# Fitting a helical minibinder to recombination endonuclease VII

An arginine projects from a helix of recombination endonuclease VII, offering both a positive tip and a long hydrocarbon stem. Beside it lies a hydrophobic patch, flanked by histidines and more arginines.

Target sequence: MSAERRCKDCPTDRPQRPAPHPGPRCHTHHRAKRRADATRAHARRVETVYGITGDDYDRLYAAQGGVCAICQRATGKARRLAVDHNHDTGDVRGLLCGPCNHILIGRWPRDALARAVTYLDHPPAAQTLNQPRTDPT

Starting binder, 69 residues: MTFEEFKEMAEELMADEEPTEEAYDRLSDEAEKLIDELLAAGKRILAMDAFDIFERVEEITFDRLERLQ

A model of the two together, with the target as the first chain:
Amino acid sequence: MSAERRCKDCPTDRPQRPAPHPGPRCHTHHRAKRRADATRAHARRVETVYGITGDDYDRLYAAQGGVCAICQRATGKARRLAVDHNHDTGDVRGLLCGPCNHILIGRWPRDALARAVTYLDHPPAAQTLNQPRTDPT
Amino acid sequence: MTFEEFKEMAEELMADEEPTEEAYDRLSDEAEKLIDELLAAGKRILAMDAFDIFERVEEITFDRLERLQ
Repeated sequence: MSAERRCKDCPTDRPQRPAPHPGPRCHTHHRAKRRADATRAHARRVETVYGITGDDYDRLYAAQGGVCAICQRATGKARRLAVDHNHDTGDVRGLLCGPCNHILIGRWPRDALARAVTYLDHPPAAQTLNQPRTDPT
Repeated sequence: MTFEEFKEMAEELMADEEPTEEAYDRLSDEAEKLIDELLAAGKRILAMDAFDIFERVEEITFDRLERLQ
């Protein structure tokens, strides 16, 4: 049996965990390395594909108040906000979280989104069911 | 591979509730190749679309990989 590799990223001041195949890291540090690599690859692709420098990205982020431009909740702390583009022109529109980018505007045409706003303002039940309750703002 | 073949492969991986690291790494390598090829061919909008698809794959599949391990 070959000598078992020890995780190269575990602290050296305590027992190091084994590093099973396929690499030199324990499962914990393997995941950390994968996330770090993904982050660097994302930043590189944003610049090469969109022509958005890190400074450009930071300016957009600040202009949007440090959140997704649509939901205004996702900060991009856990997963960086995506650069959204017009699929016909290639123009960058802004920074969106995954759900807003891929599910909300990626699946629904503009007129459907406009109808959703109208629906929330004027739900059919309010008129059809003659609802007498006054809604608070 | 072509953009359409990449998109199909990405959709198959995203539908997999129990993806493997090997399958994810294979798609990641293909995405890198495709994006570079599209940029070299001057097809920048299509490269943007491919990158967007792969970001969606990362979001869905990467978290699954971490939870399954």

All structures and outcomes here are predicted by computation, and none has been measured.

The starting binder's second helix runs past that arginine, target Arg45, while its third covers the patch at target Val49 and Tyr50. Each variant makes one swap in the incumbent, the best design so far, and is compared with it.

## The two ends of the third helix

What does A47L do early in the binder's third helix? It is computed to be strongly unfavorable. Ala47 only grazes target Val49, and with leucine the model cannot place the binder reliably. The likely reason is that this spot has room for a methyl group and little more.

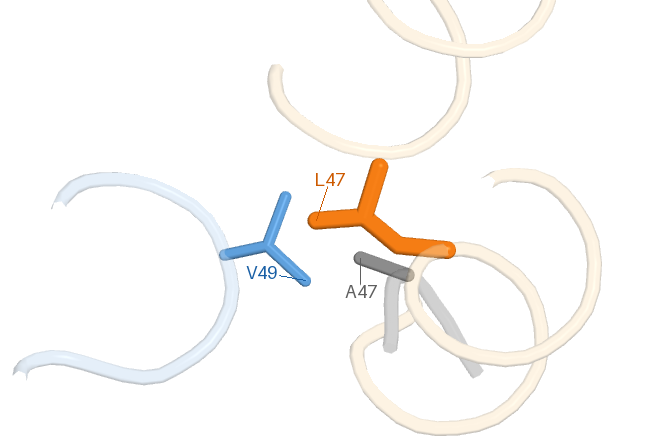
The A47L swap beside target Val49, with the old side chain in gray, the new one in orange and the target in blue. Each close-up shows one of several predicted models, with close polar atoms joined by dashes; a bond that most other predictions lack is treated as absent in the text.

How does Q69D fare at the binder's tail? Predicted binding is essentially unchanged. Gln69 brushes target Arg31, whereas aspartate rests against target His27 and pairs with Arg34. Binder Asp25 loses its own salt bridge to that arginine, so the gains may be largely an exchange. Glutamine stays.

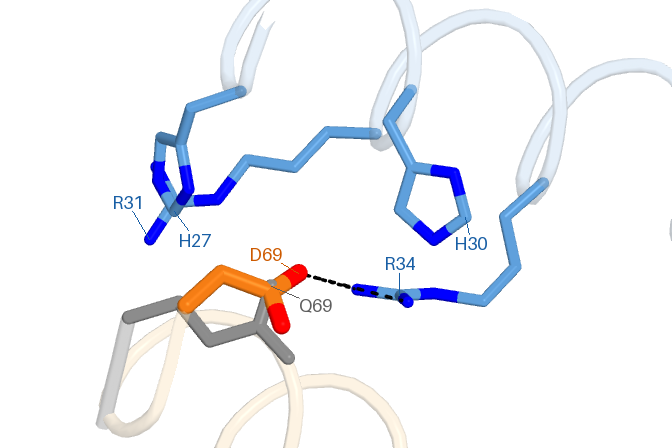
Q69D with target His27, His30, Arg31 and Arg34.

What follows from E66R, a charge reversal late in the third helix? The modelled interface holds about level. Glu66 lies against target Arg31 and Arg35, forming a salt bridge with the latter, while arginine finds no lasting partner. Binder Asp63 also loses its bridge to target Arg35, suggesting that these pairs contribute little. The swap is not kept.

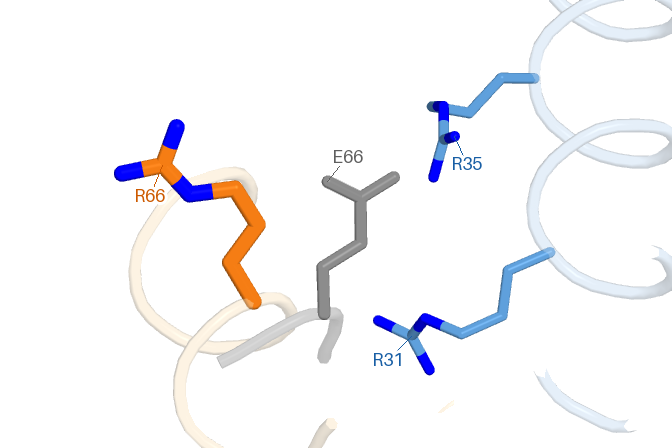
E66R with target Arg31 and Arg35.

## The hydrophobic patch

What happens with R44L, where the third helix begins? The modelled interaction gets weaker. Binder Arg44 donates a hydrogen bond to the backbone of target Val49. Leucine's side chain cannot do this, and the variant has no dependable docking arrangement.

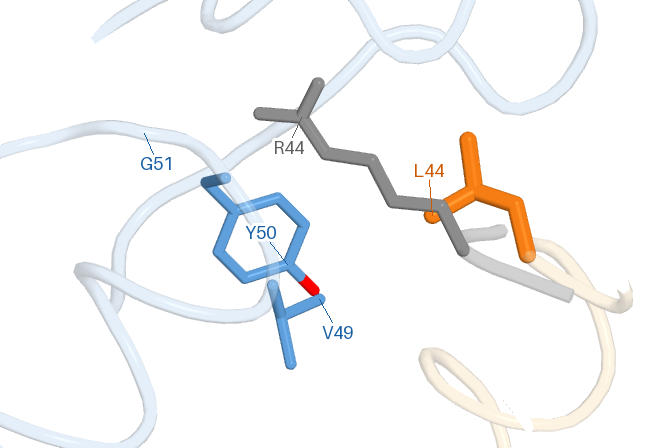
R44L with target Val49, Tyr50 and Gly51.

And M48A, a turn further along? This swap is predicted to diminish binding. The flexible Met48 spreads across target Val49, Tyr50, His85 and Gly90, but alanine reaches only Tyr50 and His85, probably leaving the patch underfilled. The starting design remains the incumbent.

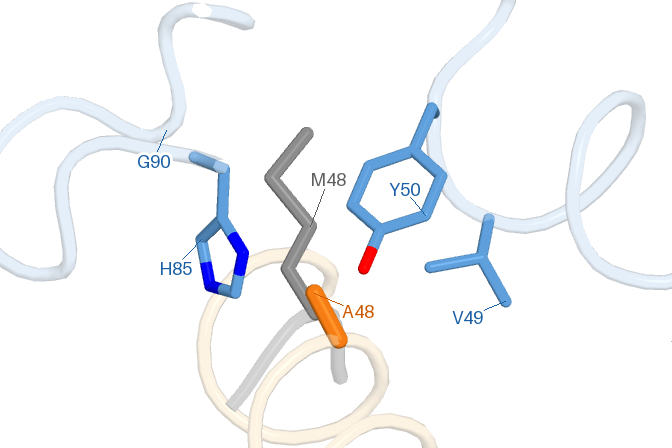
M48A with target Val49, Tyr50, His85 and Gly90.

## Acids facing arginines and histidines

Does E32D, which shortens an acid in the second helix, make a difference? The modelled interface improves, and this variant becomes the incumbent. Asp32 keeps the salt bridge to target Arg45 and now also nestles against it. Binder Ser28 gains a hydrogen bond to the same arginine and Ile35 meets target Val49, although some polar contacts go, including binder Asp36's bridge to Arg45. The shorter acid may let the helix sit closer.

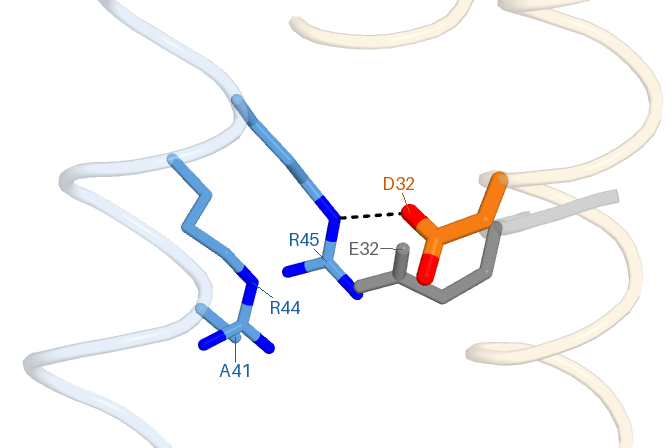
E32D with target Ala41, Arg44 and Arg45.

What about the same shortening earlier in that helix, E21D? It is computed to be unfavorable, so glutamate stays. Glu21 leans on target His30 and Arg34, with a hydrogen bond to the first and a salt bridge to the second. Aspartate retains only the bridge, which suggests that this position needs the extra reach.

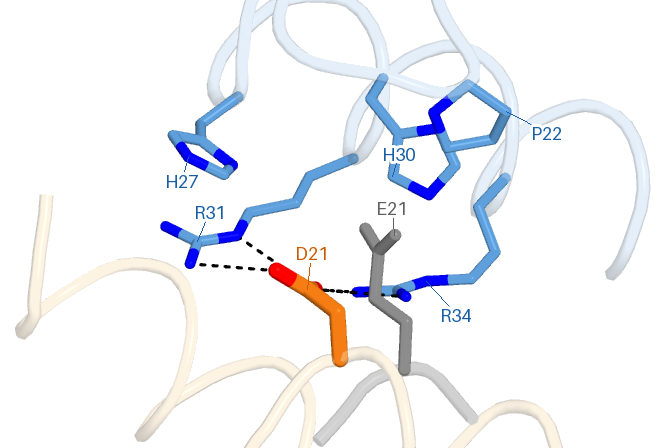
E21D with target residues including His27, His30, Arg31 and Arg34.

How does D49E, lengthening an acid in the third helix, compare? The modelled interaction is about as strong as before. Asp49 forms a hydrogen bond with target His87, while glutamate makes no persistent contact, so that bond appears dispensable. The incumbent stands.

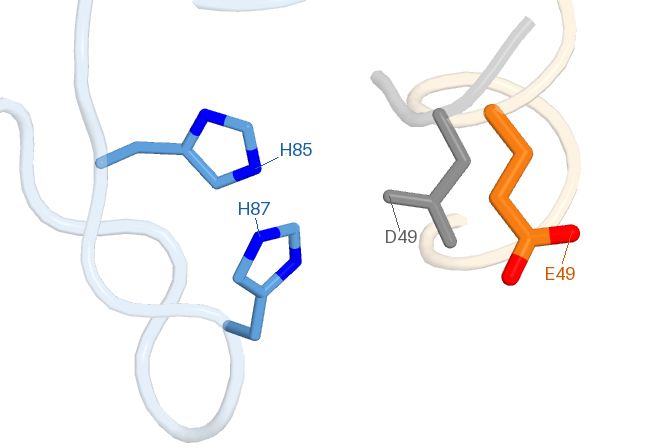
D49E with target His85 and His87.

## The rim of the patch

What comes of L39F, late in the second helix? The modelled interface deteriorates sharply. Leu39 sits against target Thr48, and with phenylalanine no convincing complex emerges. The rigid ring is plausibly too bulky for this corner.

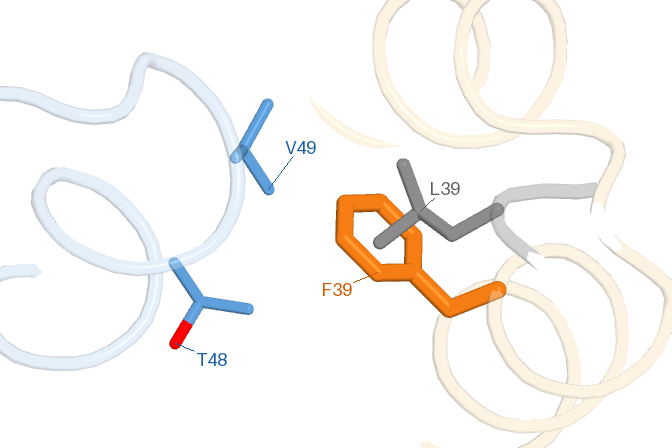
L39F with target Thr48 and Val49.

Where does I45V leave the design? It is computed to be roughly neutral and is set aside. In the incumbent, Ile45 on the third helix merely skims target His87 and Asp88. The smaller valine has no regular contact, and binder Met48 slips off target Gly90 at little apparent cost.

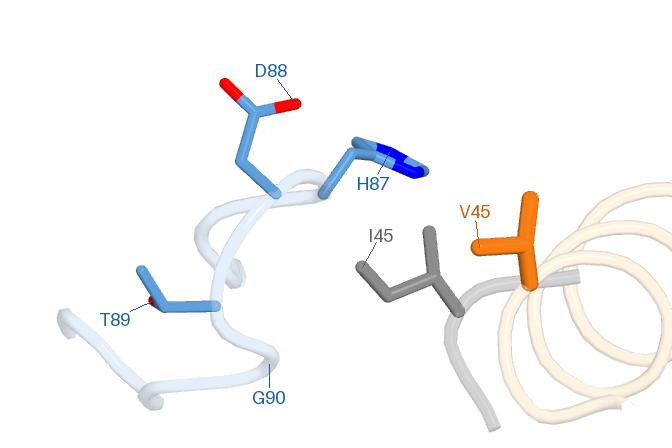
I45V with target His87, Asp88, Thr89 and Gly90.

How does R44L behave now that the binder carries Asp32? Again it is predicted to diminish binding. Here binder Arg44 only brushes target Val49, Tyr50 and Gly90. Leucine makes no lasting contact, and binder Ile35 parts from target Val49. The arginine may therefore help seat this region even without a steady hydrogen bond.

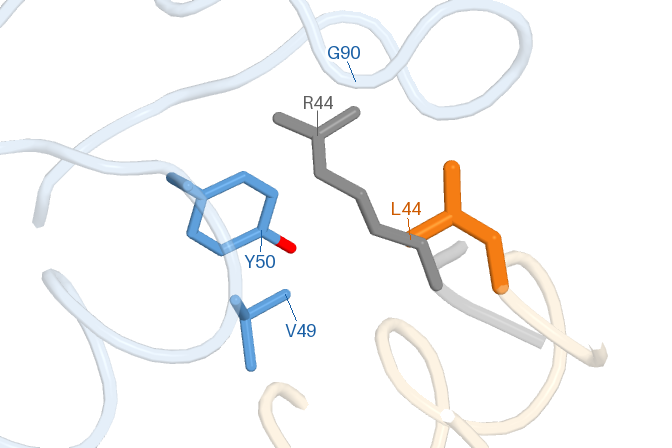
R44L with target Val49, Tyr50 and Gly90.

## The middle of the helix pair

What is the effect of V57A, midway along the third helix? The modelled interaction gets stronger, and the swap joins E32D in the incumbent. Neither residue holds a contact with the target. Elsewhere, binder Asp32 gains a salt bridge to target Arg44 and binder Glu59 a backbone hydrogen bond with target Arg79, but another bridge is lost and binder Arg56 nears the like-charged target Arg107. The helices may settle differently, though the contacts give no clear explanation.

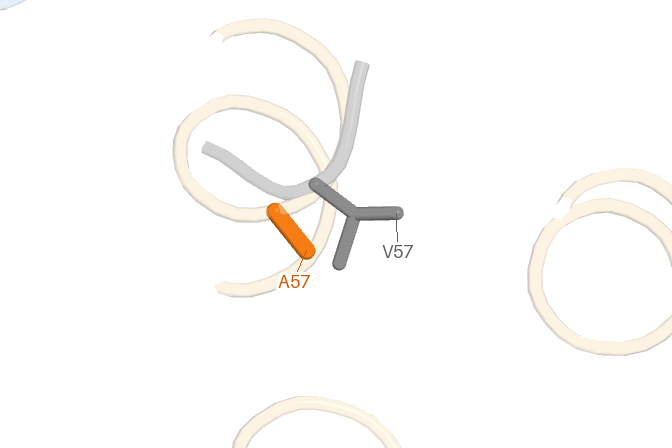
V57A, with no target residue close enough to be drawn.

What does one added hydroxyl do in F51Y? It is predicted to diminish binding greatly. Phe51 lies among target His42, Arg45, Val46, Val49 and Tyr50. Tyrosine forms a hydrogen bond with His42 but leaves both valines, and binder Ile35 and Leu39 lose their packing too. Accommodating the polar group probably displaces the ring, so phenylalanine stays.

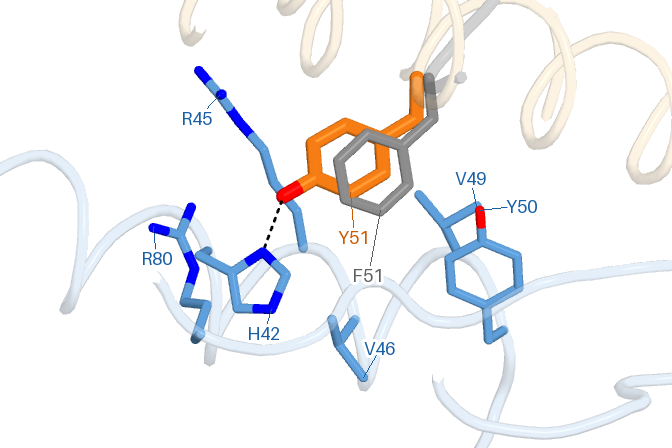
F51Y with target His42, Arg45, Val46, Val49, Tyr50 and Arg80.

How does the second helix respond to A31L? The swap is computed to be favorable and is carried forward. Alanine has no steady contact, whereas leucine reaches target Arg45, presumably covering its hydrocarbon stem. Binder Ser28 adds a backbone hydrogen bond with that arginine, while the one between binder Glu59 and target Arg79 disappears.

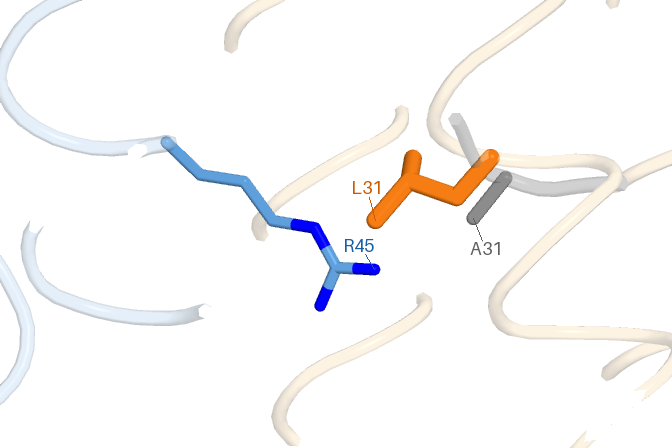
A31L with target Arg45.

What about I35F, one turn away? Predicted binding hardly moves, and isoleucine is retained. Ile35 touches target Val49, and the ring extends to target Arg45 as well. That gain may be offset as binder Phe51 loses its packing with Val49, and binder Glu55 with target His42.

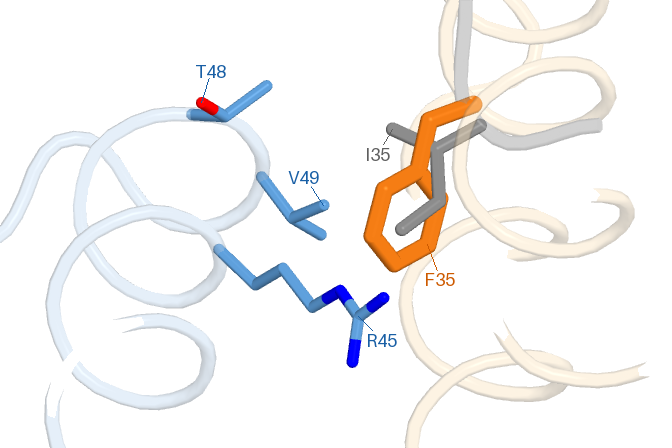
I35F with target Arg45, Thr48 and Val49.

## Along the third helix

How does R44I, with a side chain that branches near the backbone, perform? The modelled interaction gets much weaker. In this incumbent, binder Arg44 makes its hydrogen bond to the backbone of target Val49, which isoleucine scarcely reaches. As with leucine, an aliphatic group seems a poor substitute for a long, polar side chain.

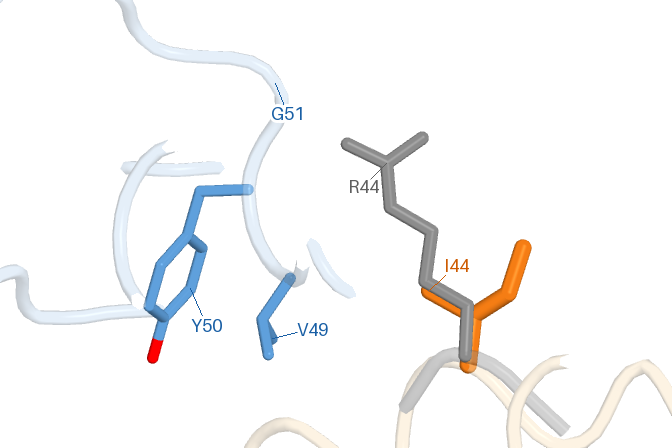
R44I with target Val49, Tyr50 and Gly51.

What does F54L change? The modelled interface is about as good as before, and the incumbent holds. Phe54 rests on target Arg45, which leucine only grazes. Binder Glu55 and Phe62 also lose some packing, yet the ring appears optional.

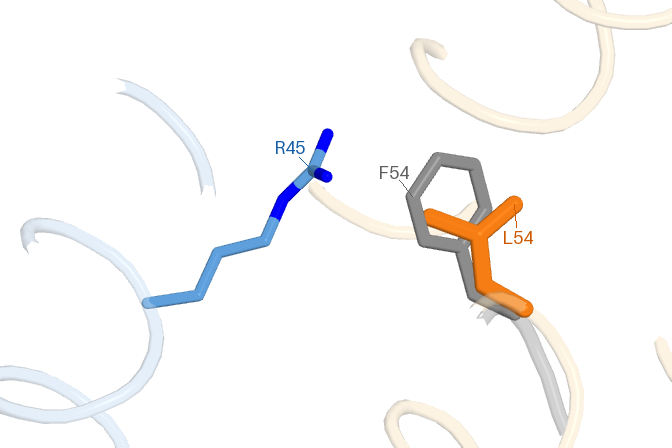
F54L with target Arg45.

And what of E55D next door? It is computed to be about neutral and is not adopted. Glu55 forms a hydrogen bond with target His42 and lies against both it and Ala82. Aspartate instead engages target Arg79 through a salt bridge and a backbone hydrogen bond, apparently an even trade.

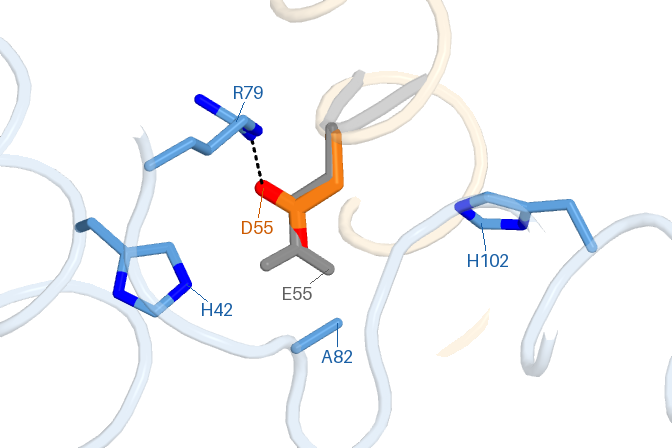
E55D with target His42, Arg79, Ala82 and His102.

## The whole interface

The best design combines A31L, E32D and V57A, and is computed to be far more favorable than the start.

Final sequence: MTFEEFKEMAEELMADEEPTEEAYDRLSDELDKLIDELLAAGKRILAMDAFDIFERAEEITFDRLERLQ

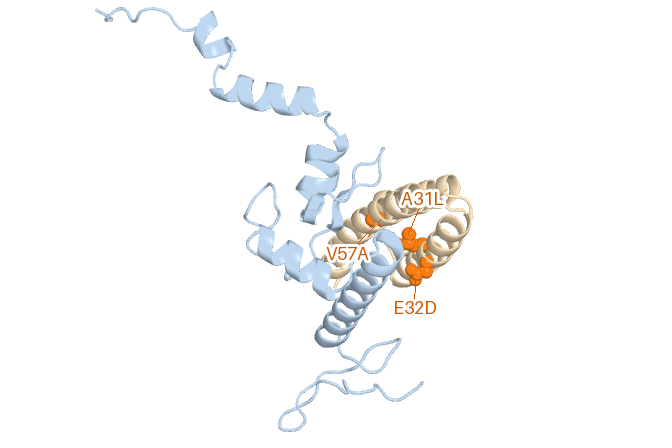
The final complex, with the target in pale blue, the binder in pale orange and the side chains changed by A31L, E32D and V57A as orange spheres.

The predictions favor a nonpolar center, with binder Phe51 and Met48 covering target Val49 and Tyr50. Around target Arg45, they favor leucine at binder position 31 and a short acid at 32, supported by hydrogen bonds from Ser28. Elsewhere on the binder, they prefer the longer glutamate at 21, arginine at 44 and a small alanine at 57, away from direct contact.

The changes to avoid are extra bulk at binder positions 39 and 47, a hydroxyl on the ring at 51, truncation at 48 and aliphatic replacements at 44. The swaps tried at 35, 45, 49, 54, 55, 66 and 69 leave predicted binding much the same, so an added or lost contact is best judged alongside what happens across the rest of the interface.